The target is a 4'-phosphopantetheinyl transferase superfamily protein from Flavobacteriaceae, and the sequence used may be only one domain of it. Enzymes of this family attach the phosphopantetheine arm of coenzyme A to carrier proteins.

Target sequence: MIGNDIVDLNYAAKHSPYSNSKRYQRFLDKVFTKKEQLLIFNAEDKHQMVWLLWSMKEAAYKVNVQQFGKQFYNPKRIDCKLLNDKKGQVIIDENLYFTESIITDDFSHSIATLEGETDFKSEWFKVEKLDYKTQSKMLKYSFLKLISETKGFNIQTLSIKKTEVGIPKLFNESKKLCIDFSLSHCGEFSGFVF

The binder is a nanobody, numbered here sequentially along its chain rather than by an antibody scheme.

Starting binder sequence: QVQLVESGGGSVQAGGSLRLSCAASGRTSSIYAMAWFRQAPGKERENVAVIFGGGDITYYAESVKGRFTISRDNAKNTVYLQMNSLKPEDTAVYYCAAKTTISGDIVDYRSYDYWGQGTQVTVSS

The two are predicted to dock like this:
Amino acid sequence: MIGNDIVDLNYAAKHSPYSNSKRYQRFLDKVFTKKEQLLIFNAEDKHQMVWLLWSMKEAAYKVNVQQFGKQFYNPKRIDCKLLNDKKGQVIIDENLYFTESIITDDFSHSIATLEGETDFKSEWFKVEKLDYKTQSKMLKYSFLKLISETKGFNIQTLSIKKTEVGIPKLFNESKKLCIDFSLSHCGEFSGFVF
Amino acid sequence: QVQLVESGGGSVQAGGSLRLSCAASGRTSSIYAMAWFRQAPGKERENVAVIFGGGDITYYAESVKGRFTISRDNAKNTVYLQMNSLKPEDTAVYYCAAKTTISGDIVDYRSYDYWGQGTQVTVSS
């Protein structure tokens, strides 16, 4: 089981309530625990820290939904801990998840797994000014291209279908494959993992 | 191990049309995306169009939308750029490029691994 979340930091900056300090504090209070808010307050780059923690929560949430087949809406129930600038832990109730993150000036990409030191293959890409539908097609194509080359499939026979709870599953013709993966896009950035 | 050969460049009056071709050979199955770039005198190389997924996924720079069309003949491993309603500002050396990796910025020339030699397009006013 594996999850990811990619955040376009420039897109997030434009759409965040930074210009209204009361609205910004309400956002922090809704999403982040007191310990997480302290991490944000003490960070050299507060914007990066906010979206690093957010992407960790979203990636771990995806793994939790894959495990239990149930969605919930409470970001404060998802508790992040940073081990270093690349690795972290996330606790949801009594469940522990391990994260690995890349953060740059332009994006944050977090991967969550059930076990630390899990082998996975992740990729990201950027395309400017692309409509949502075309970006989704590119993300799916890019994932299918790489997994077909890596696993020896014919890309023409692969497809992605979602479960009732929105979990994407990979099919070869009519057969569901036992391959864990996750897809994410935000603003101009797209990312996947498997 | 990918070779790219452009053709179809030349001189044309403003409002005219040209069709560029790029034939790919070698390990073409490793190609993730193909693109056209251009470089005008004194300017940095810029993306014009990108094509993916056997031809059904395309991207265009804003300056060429509605005038240029990128297309692909998978049987011939050839990518085309149909350039209509040409303007003097379209004057440049046009390069075909191939990207074999997924990561990076799709419109950044530094993300592309293989390049053709370029073909000159000149649009007279």
């Amino acid at each position: 089981m594996i999850g990811n979340d990619i955040v376009d930091l420039n897109y997030a900056a434009k759409h965040s309530p930074y210009s209204n300090s009361k609205r910004y504090q309400r956002f922090l209070d809704k999403v982040f625990t007191k310990k997480e808010q302290l991490l944000i307050f003490n960070a050299e780059d507060k914007h990066q820290m906010v979206w690093l923690l957010w992407s960790m929560k979203e990636a771990a949430y995806k793994v939790n939904v894959q495990q239990f087949g149930k969605q919930f809406y409470n970001p404060k129930r998802i508790d992040c801990k940073l081990l270093n600038d690349k690795k972290g832990q996330v606790i949801i109730d009594e469940n522990l998840y391990f994260t690995e993150s890349i953060i740059t000036d332009d994006f944050s990409h977090s991967i969550a797994t059930l076990e630390g030191e899990t082998d996975f293959k992740s990729e990201w890409f950027k395309v400017e000014k692309l409509d949502y539908k075309t970006q989704s097609k590119m993300l799916k194509y890019s994932f299918l291209k790489l997994i077909s080359e890596t696993k020896g499939f014919n890309i023409q026979t692969l497809s992605i279908k979602k479960t009732e709870v929105g979990i994407p599953k990979l099919f070869n013709e009519s057969k569901k494959l036992c391959i864990d993966f996750s897809l994410s896009h935000c603003g101009e950035f797209s990312g996947f993992v498997f | 191990q990918v070779q790219l050969v452009e053709s179809g460049g030349g001189s044309v009056q403003a409002g005219g049309s040209l069709r560029l071709s790029c034939a790919a050979s070698g390990r073409t199955s490793s190609i993730y995306a193909m693109a056209w770039f251009r470089q005008a005198p004194g300017k940095e190389r810029e993306n014009v169009a990108v094509i993916f997924g056997g031809g059904d996924i395309t991207y265009y720079a804003e300056s060429v939308k509605g005038r240029f069309t990128i297309s692909r003949d998978n049987a011939k491993n050839t990518v085309y750029l149909q350039m209509n309603s040409l303007k003097p500002e379209d004057t440049a050396v046009y390069y075909c490029a191939a990207k074999t990796t997924i990561s990076g910025d799709i419109v950044d020339y530094r993300s592309y691994d293989y390049w053709g030699q370029g073909t000159q397009v000149t649009v007279s006013s």

In the modelled complex, the starting design sits across a helix (K137, M138, Y141, S142, K145, L146), a strand (E123 to K126) and the loop after it (V127 to L130). From CDR1, Y32 packs on Y141 and S142 and hydrogen-bonds to S142, while the backbone of S29 bonds to K145. From CDR2, F52 and I57 cover M138 and Y141, and Y59 reaches V127 and L130. In CDR3, I102 packs on S142, L146 and F192, G104 and I106 pair with the target strand backbone to backbone, D105 forms a salt bridge with K126, and V107 rests on E128. Both the structures and the binding outcomes described here come from computation; nobody has measured them.

The first variant is S29E/T101R/S103N, one mutation in CDR1 and two in CDR3. For binding to the target, the set is predicted to be beneficial, by a plain margin, and it becomes the reference. The listed contacts hardly move: position 29 keeps its backbone hydrogen bond to K145, R101 finds no steady partner, and N103 only grazes E123 and W124, as S103 did. The contacts therefore don't explain the gain, though an acidic E29 near the basic K145 may help through charge.

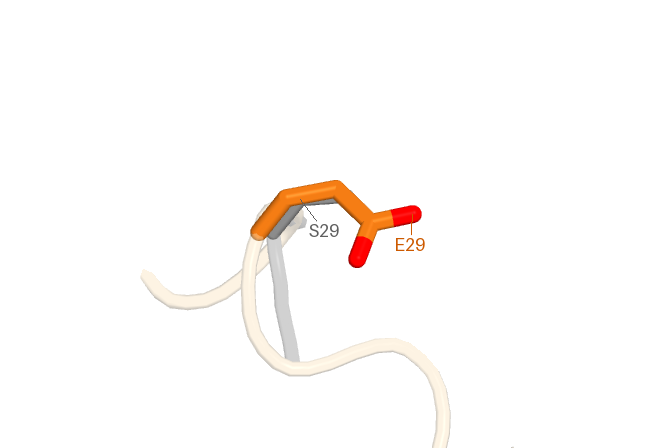
Close-up of S29E, with the old side chain in gray and the new one in orange; no target residue is close enough to be drawn in blue. Only one of the repeated predictions is pictured each time, with dashes for its possible hydrogen bonds; the text counts only contacts that most of the models share.

Next comes G104V, in the stretch of CDR3 that runs along the target strand. With G104V in place, predicted binding falls sharply, and the reference stays as it was. V104 keeps the backbone pairing with K126 and adds packing on W124, but its neighbours suffer: D105 loses its salt bridge with K126, and I106 loses its backbone pairing with the same residue. Probably the added side chain pushes the loop out of register with the strand.

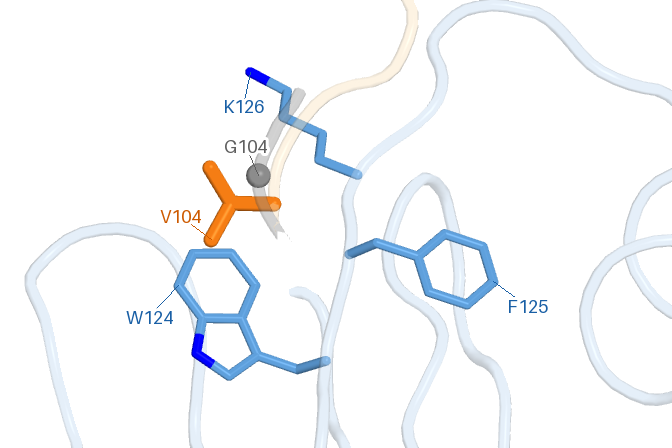
Close-up of G104V beside W124, F125 and K126 of the target.

Y59G/D105Q changes CDR2 and CDR3 together. Carrying it, the binder is expected to attach to the target less firmly, so the reference is kept. Y59 had packed on V127, and G59 touches nothing steadily. D105 had a salt bridge with K126; Q105 still packs there but, being neutral, cannot form one. It also sheds the like charge near E128. Both changes remove something useful, and this pair cannot say which matters more.

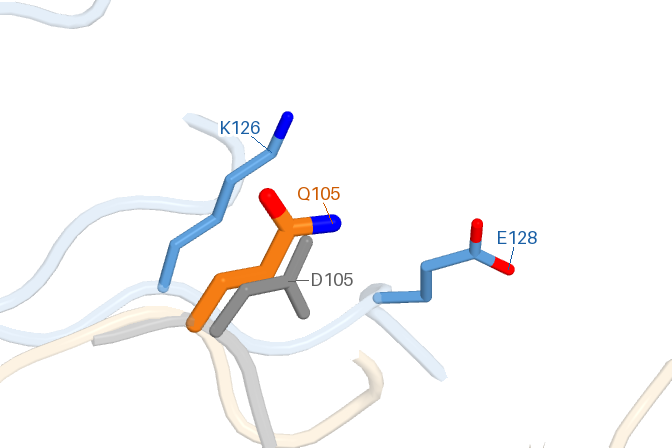
Close-up of D105Q with K126 and E128 of the target.

Y32V replaces the CDR1 tyrosine that faces the target helix. One would expect this variant, compared with the reference, to bind the target much more weakly, and it is set aside. Y32 packs on Y141 and S142 and hydrogen-bonds to S142; V32 packs only on K145. Valine is smaller and has no polar group in its side chain, so it likely replaces neither the packing nor the hydrogen bond.

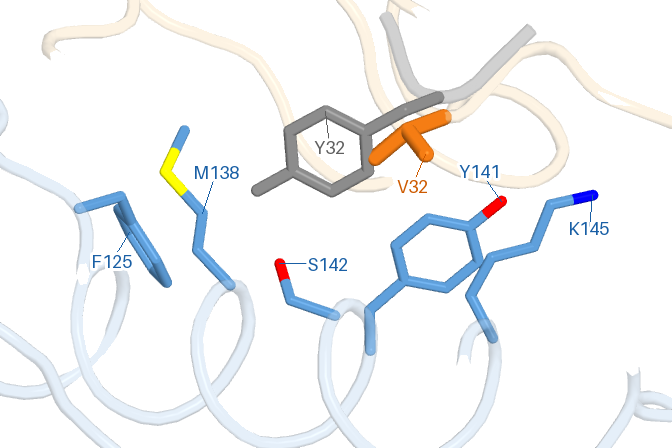
Close-up of Y32V with F125, M138, Y141, S142 and K145 of the target.

G53I puts a branched, greasy side chain on a CDR2 glycine. With it in place, the target is predicted to be engaged far worse than by the reference, which stands. G53 merely grazes Y141, whereas I53 makes a backbone hydrogen bond to it. The contacts thus show a gain and don't explain the loss; the bulk of isoleucine in a tight loop is a possible cost.

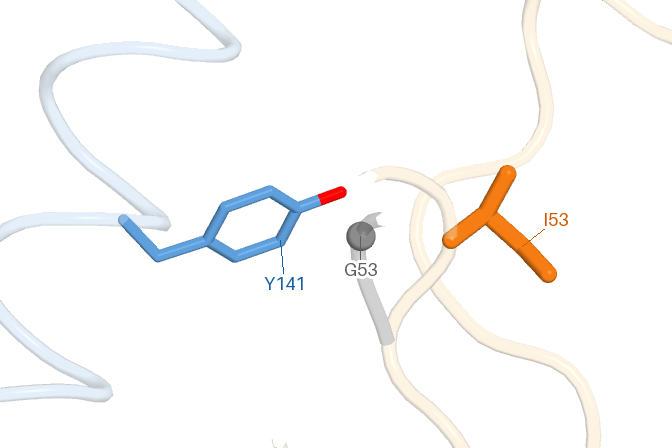
Close-up of G53I near Y141 of the target, with the old binder laid onto the new pose.

Y32F returns to the CDR1 tyrosine and takes away only its hydroxyl. The sequence containing Y32F is predicted to bind the target more loosely, and the reference does not change. F32 still packs on Y141 and S142, but the hydrogen bond to S142 is gone. Since the ring stays, the lost polar contact is the likely reason.

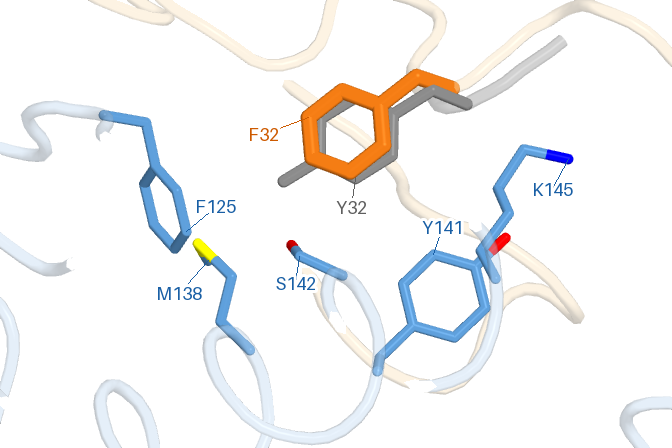
Close-up of Y32F with F125, M138, Y141, S142 and K145 of the target.

I31L/Y32S alters two adjacent CDR1 residues. For binding to the target, the pair is predicted to be beneficial, again plainly, and it becomes the new reference. L31 grazes Y141 and K145 just as I31 did. S32 gives up the tyrosine's packing and its bond to S142, and F52 and I57 lose their packing on Y141. In return R101, idle until now, forms a salt bridge with E123 and hydrogen bonds to both the side chain and the backbone of S142. The small serine probably leaves room for the arginine to take over the polar role at S142.

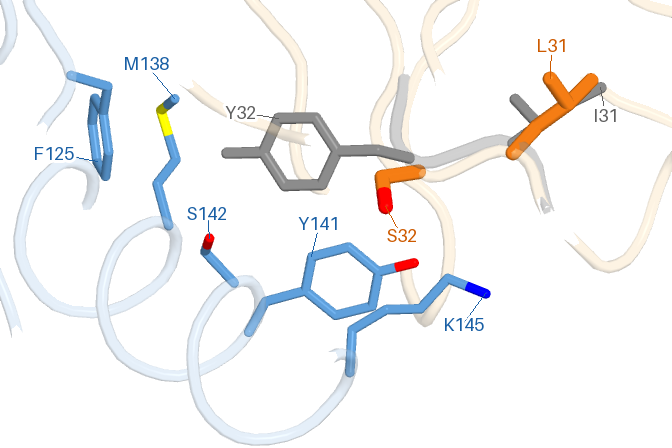
Close-up of Y32S and I31L with F125, M138, Y141, S142 and K145 of the target.

I57A trims a CDR2 side chain that lies against the target helix. With I57A in place, predicted binding falls a long way, and the reference is retained. I57 packs on K137 and M138; A57 reaches only M138, and R101 loses its hydrogen bonds to S142 as well. Alanine likely offers too little hydrophobic surface here.

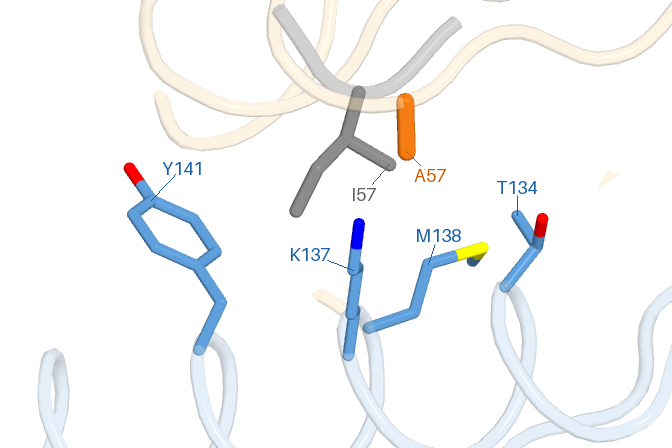
Close-up of I57A with T134, K137, M138 and Y141 of the target.

V107N swaps a hydrophobic residue for a polar one at the far end of the CDR3 contact. Carrying V107N, the binder is expected to attach to the target more firmly, a plain gain, and this variant becomes the reference. In the previous reference V107 has no steady contact. N107 packs on E128 and its side chain hydrogen-bonds to that residue's backbone, while Y59 now packs on and hydrogen-bonds to E128 too. A polar side chain likely suits this polar edge better than valine.

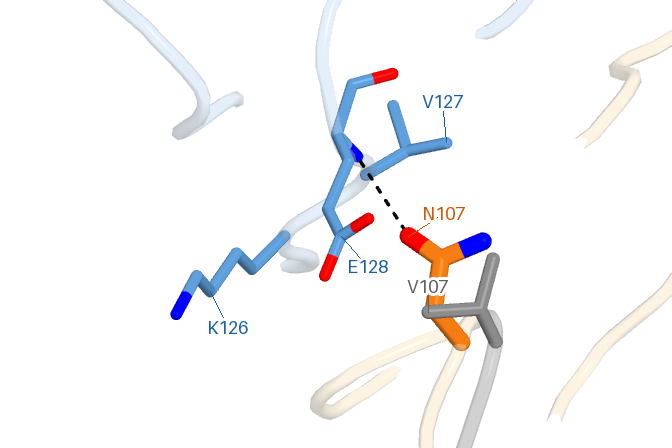
Close-up of V107N with K126, V127 and E128 of the target.

L31Q/I102F/N107R spans CDR1 and both ends of the CDR3 contact. One would expect this variant, compared with the reference, to bind the target much more weakly, so it is not carried forward. F102 keeps I102's packing on F125, Y141 and S142 and adds M138, and R107 forms a salt bridge with E128. Against that, Y59 loses its contacts with E128, and R101 loses its bond to the backbone of S142. The new salt bridge evidently doesn't make up for the rest, but the blame cannot be divided.

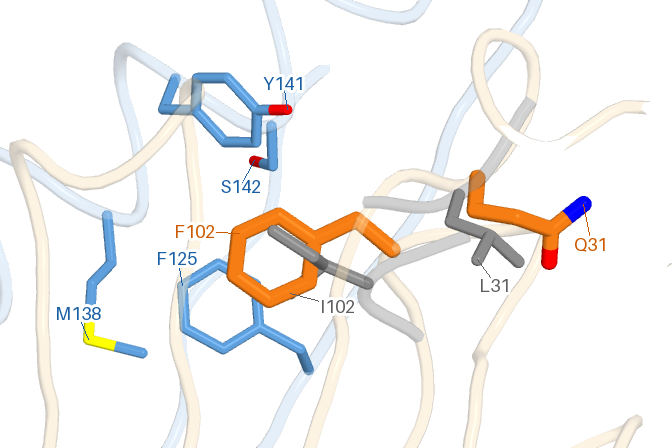
Close-up of I102F and L31Q with F125, M138, Y141 and S142 of the target.

S32E/D105A adds an acid in CDR1 and removes one in CDR3. With both in place, the target is predicted to be engaged worse than by the reference, which remains. E32 packs on K145 but sits near the like-charged E149, a probable penalty. A105 only grazes W124 and K126, and elsewhere the backbone bond from E29 to K145 and the Y59 bond to E128 disappear. The two mutations' shares stay unresolved.

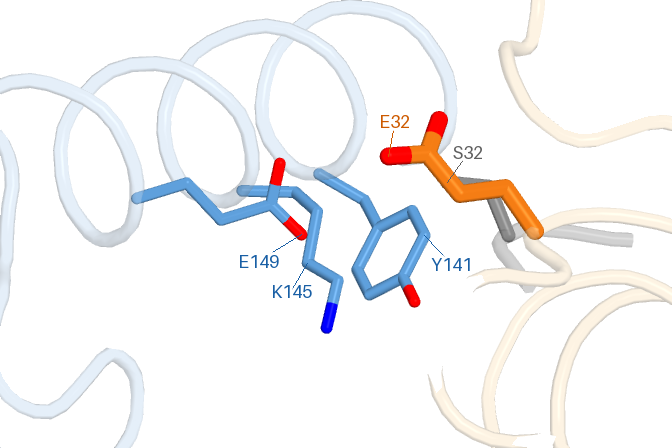
Close-up of S32E with Y141, K145 and E149 of the target.

L31I/R101G/G104S touches CDR1 once and CDR3 twice. The sequence containing these mutations is predicted to bind the target far more loosely, and the reference holds. The model cannot place this variant on the target with confidence, so it offers no new contacts to read. What is at stake is clear from the reference: R101's bonds to E123 and S142, which glycine has no side chain to make, and G104's backbone pairing with W124 and K126.

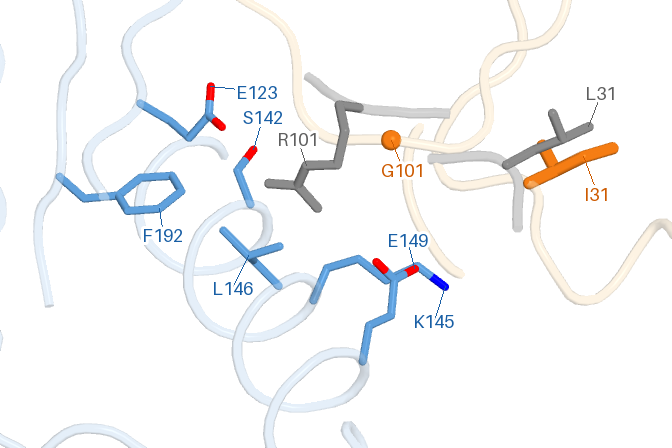
Close-up of R101G and L31I with E123, S142, K145, L146, E149 and F192 of the target.

R101I/D105E changes two charged CDR3 positions. For binding to the target, the pair is predicted to be neutral, and the reference is kept. I101 loses the salt bridge with E123 and the bonds to S142, and packs on E123 instead. E105 packs on K126, although it comes near the target's own D106, a like charge. N103 also gains packing and a hydrogen bond at E123, which may offset part of the loss.

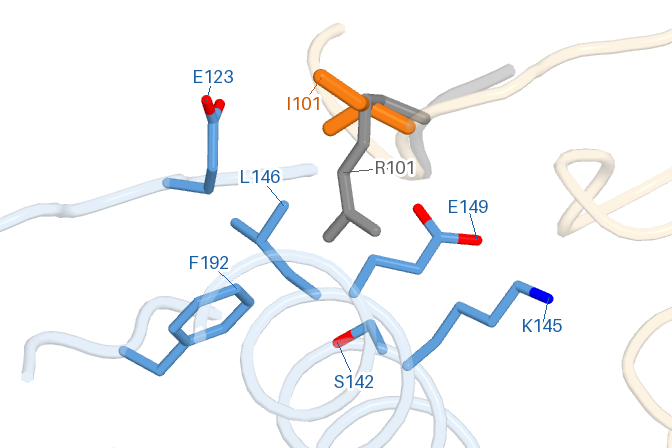
Close-up of R101I with E123, S142, K145, L146, E149 and F192 of the target.

L31A/F52L/I102R places one mutation in each CDR. With all three in place, predicted binding falls steeply, and the variant is dropped. R102 forms salt bridges with E123 and E149 but gives up I102's packing on F125, Y141 and S142. R101 loses its salt bridge with E123 and its bonds to S142, perhaps because two neighbouring arginines compete for the same acid. L52 still packs on M138 and adds Y141, so its contacts show no obvious fault.

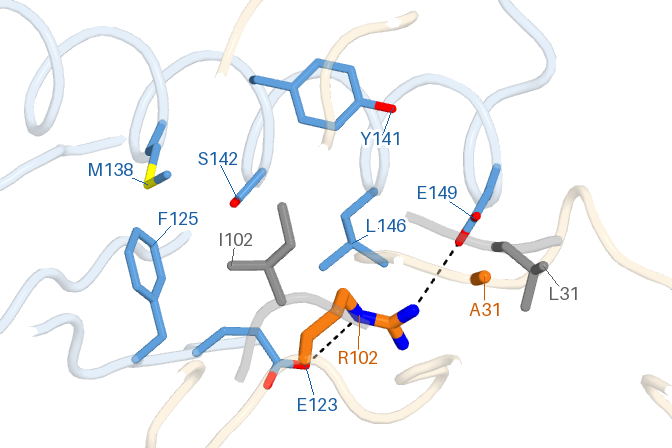
Close-up of I102R and L31A with E123, F125, M138, Y141, S142, L146 and E149 of the target.

R101K/N107V keeps the charge at 101 and restores the original valine at 107. Carrying it, the binder is expected to attach to the target far less firmly, and the reference stays. K101 retains the salt bridge with E123 but not the bonds to S142 or the packing on L146. V107 has no steady contact, and Y59 lets go of E128. The valine undoes a mutation that helped by itself; how much the lysine adds to the loss is unknown.

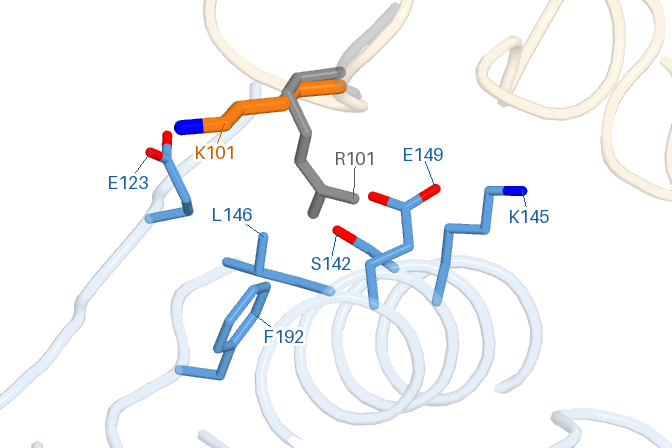
Close-up of R101K with E123, S142, K145, L146, E149 and F192 of the target.

L31Q tests the CDR1 glutamine alone. One would expect this variant, compared with the reference, to bind the target just as tightly, and the reference is left in place. L31 grazes Y141 and K145, and Q31 grazes K145 only, so little contact was there to lose. This also suggests that the large loss of L31Q/I102F/N107R came mainly from its CDR3 mutations.

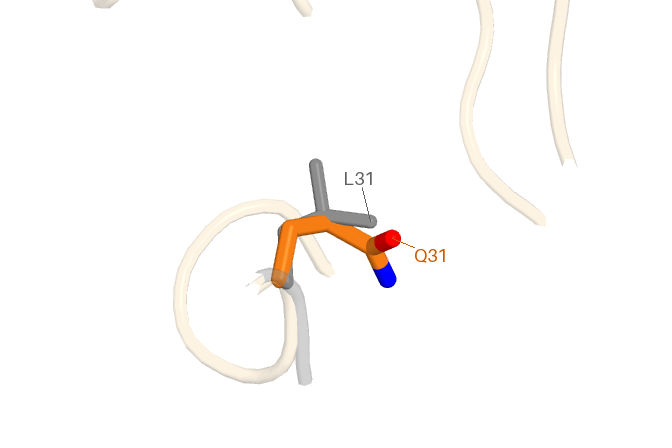
Close-up of L31Q; no target residue is close enough to be drawn.

T58Y/N103Y/N107Y introduces three tyrosines, one in CDR2 and two in CDR3. With them in place, the target is predicted to be engaged far worse than by the reference, which is unchanged. Again the model gives no confident placement. N107's contacts with E128 are no longer assured, and three bulky rings may simply crowd the interface, though no single one can be blamed.

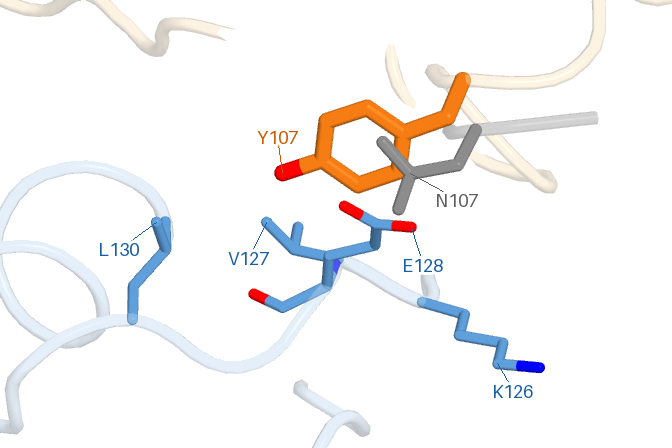
Close-up of N107Y with K126, V127, E128 and L130 of the target.

The best design is therefore the one that carries S29E, I31L, Y32S, T101R, S103N and V107N, and it is predicted to bind far better than the start.

Best binder sequence: QVQLVESGGGSVQAGGSLRLSCAASGRTESLSAMAWFRQAPGKERENVAVIFGGGDITYYAESVKGRFTISRDNAKNTVYLQMNSLKPEDTAVYYCAAKTRINGDINDYRSYDYWGQGTQVTVSS

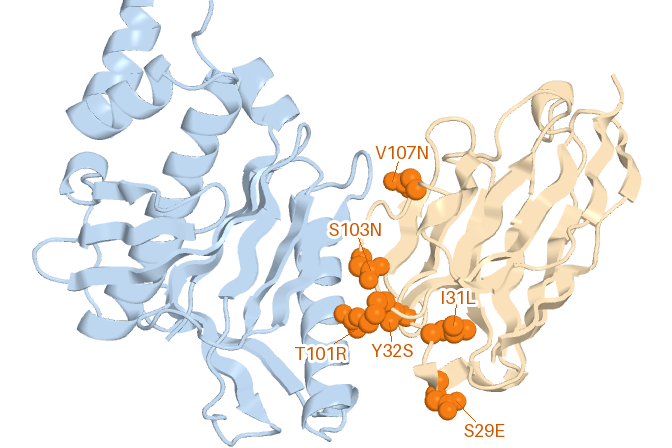
The whole final complex, with the target in pale blue, the binder in pale orange and the side chains that differ from the start as orange spheres.

Taken together, the predictions favor a binder that sets hydrophobic side chains against the target helix and polar ones around its rim. Position 57 wants a bulky aliphatic residue over K137 and M138, since alanine alone costs a lot. Isoleucine at 102 suits F125, Y141 and S142; phenylalanine and arginine appear only in losing combinations. Position 104 is best left as glycine for the strand pairing, and glycine at 53 should also stay.

At the loop, asparagine at 107 is favored over valine, with Y59 beside it at E128; arginine and tyrosine at 107 fared badly, though always in company. S142 wants a polar partner, either Y32 or, once 32 is serine, R101. That arginine is useful but not indispensable, as R101I/D105E holds level. An acid at 105 looks sensible opposite K126, though its replacements were never tried alone. Position 31 is tolerant, and the benefit of E29 is not separated from that of its companions. The things to avoid are bulk on the loop glycines, lost hydrophobic surface at 57, and the assumption that a new salt bridge will pay for the contacts it displaces.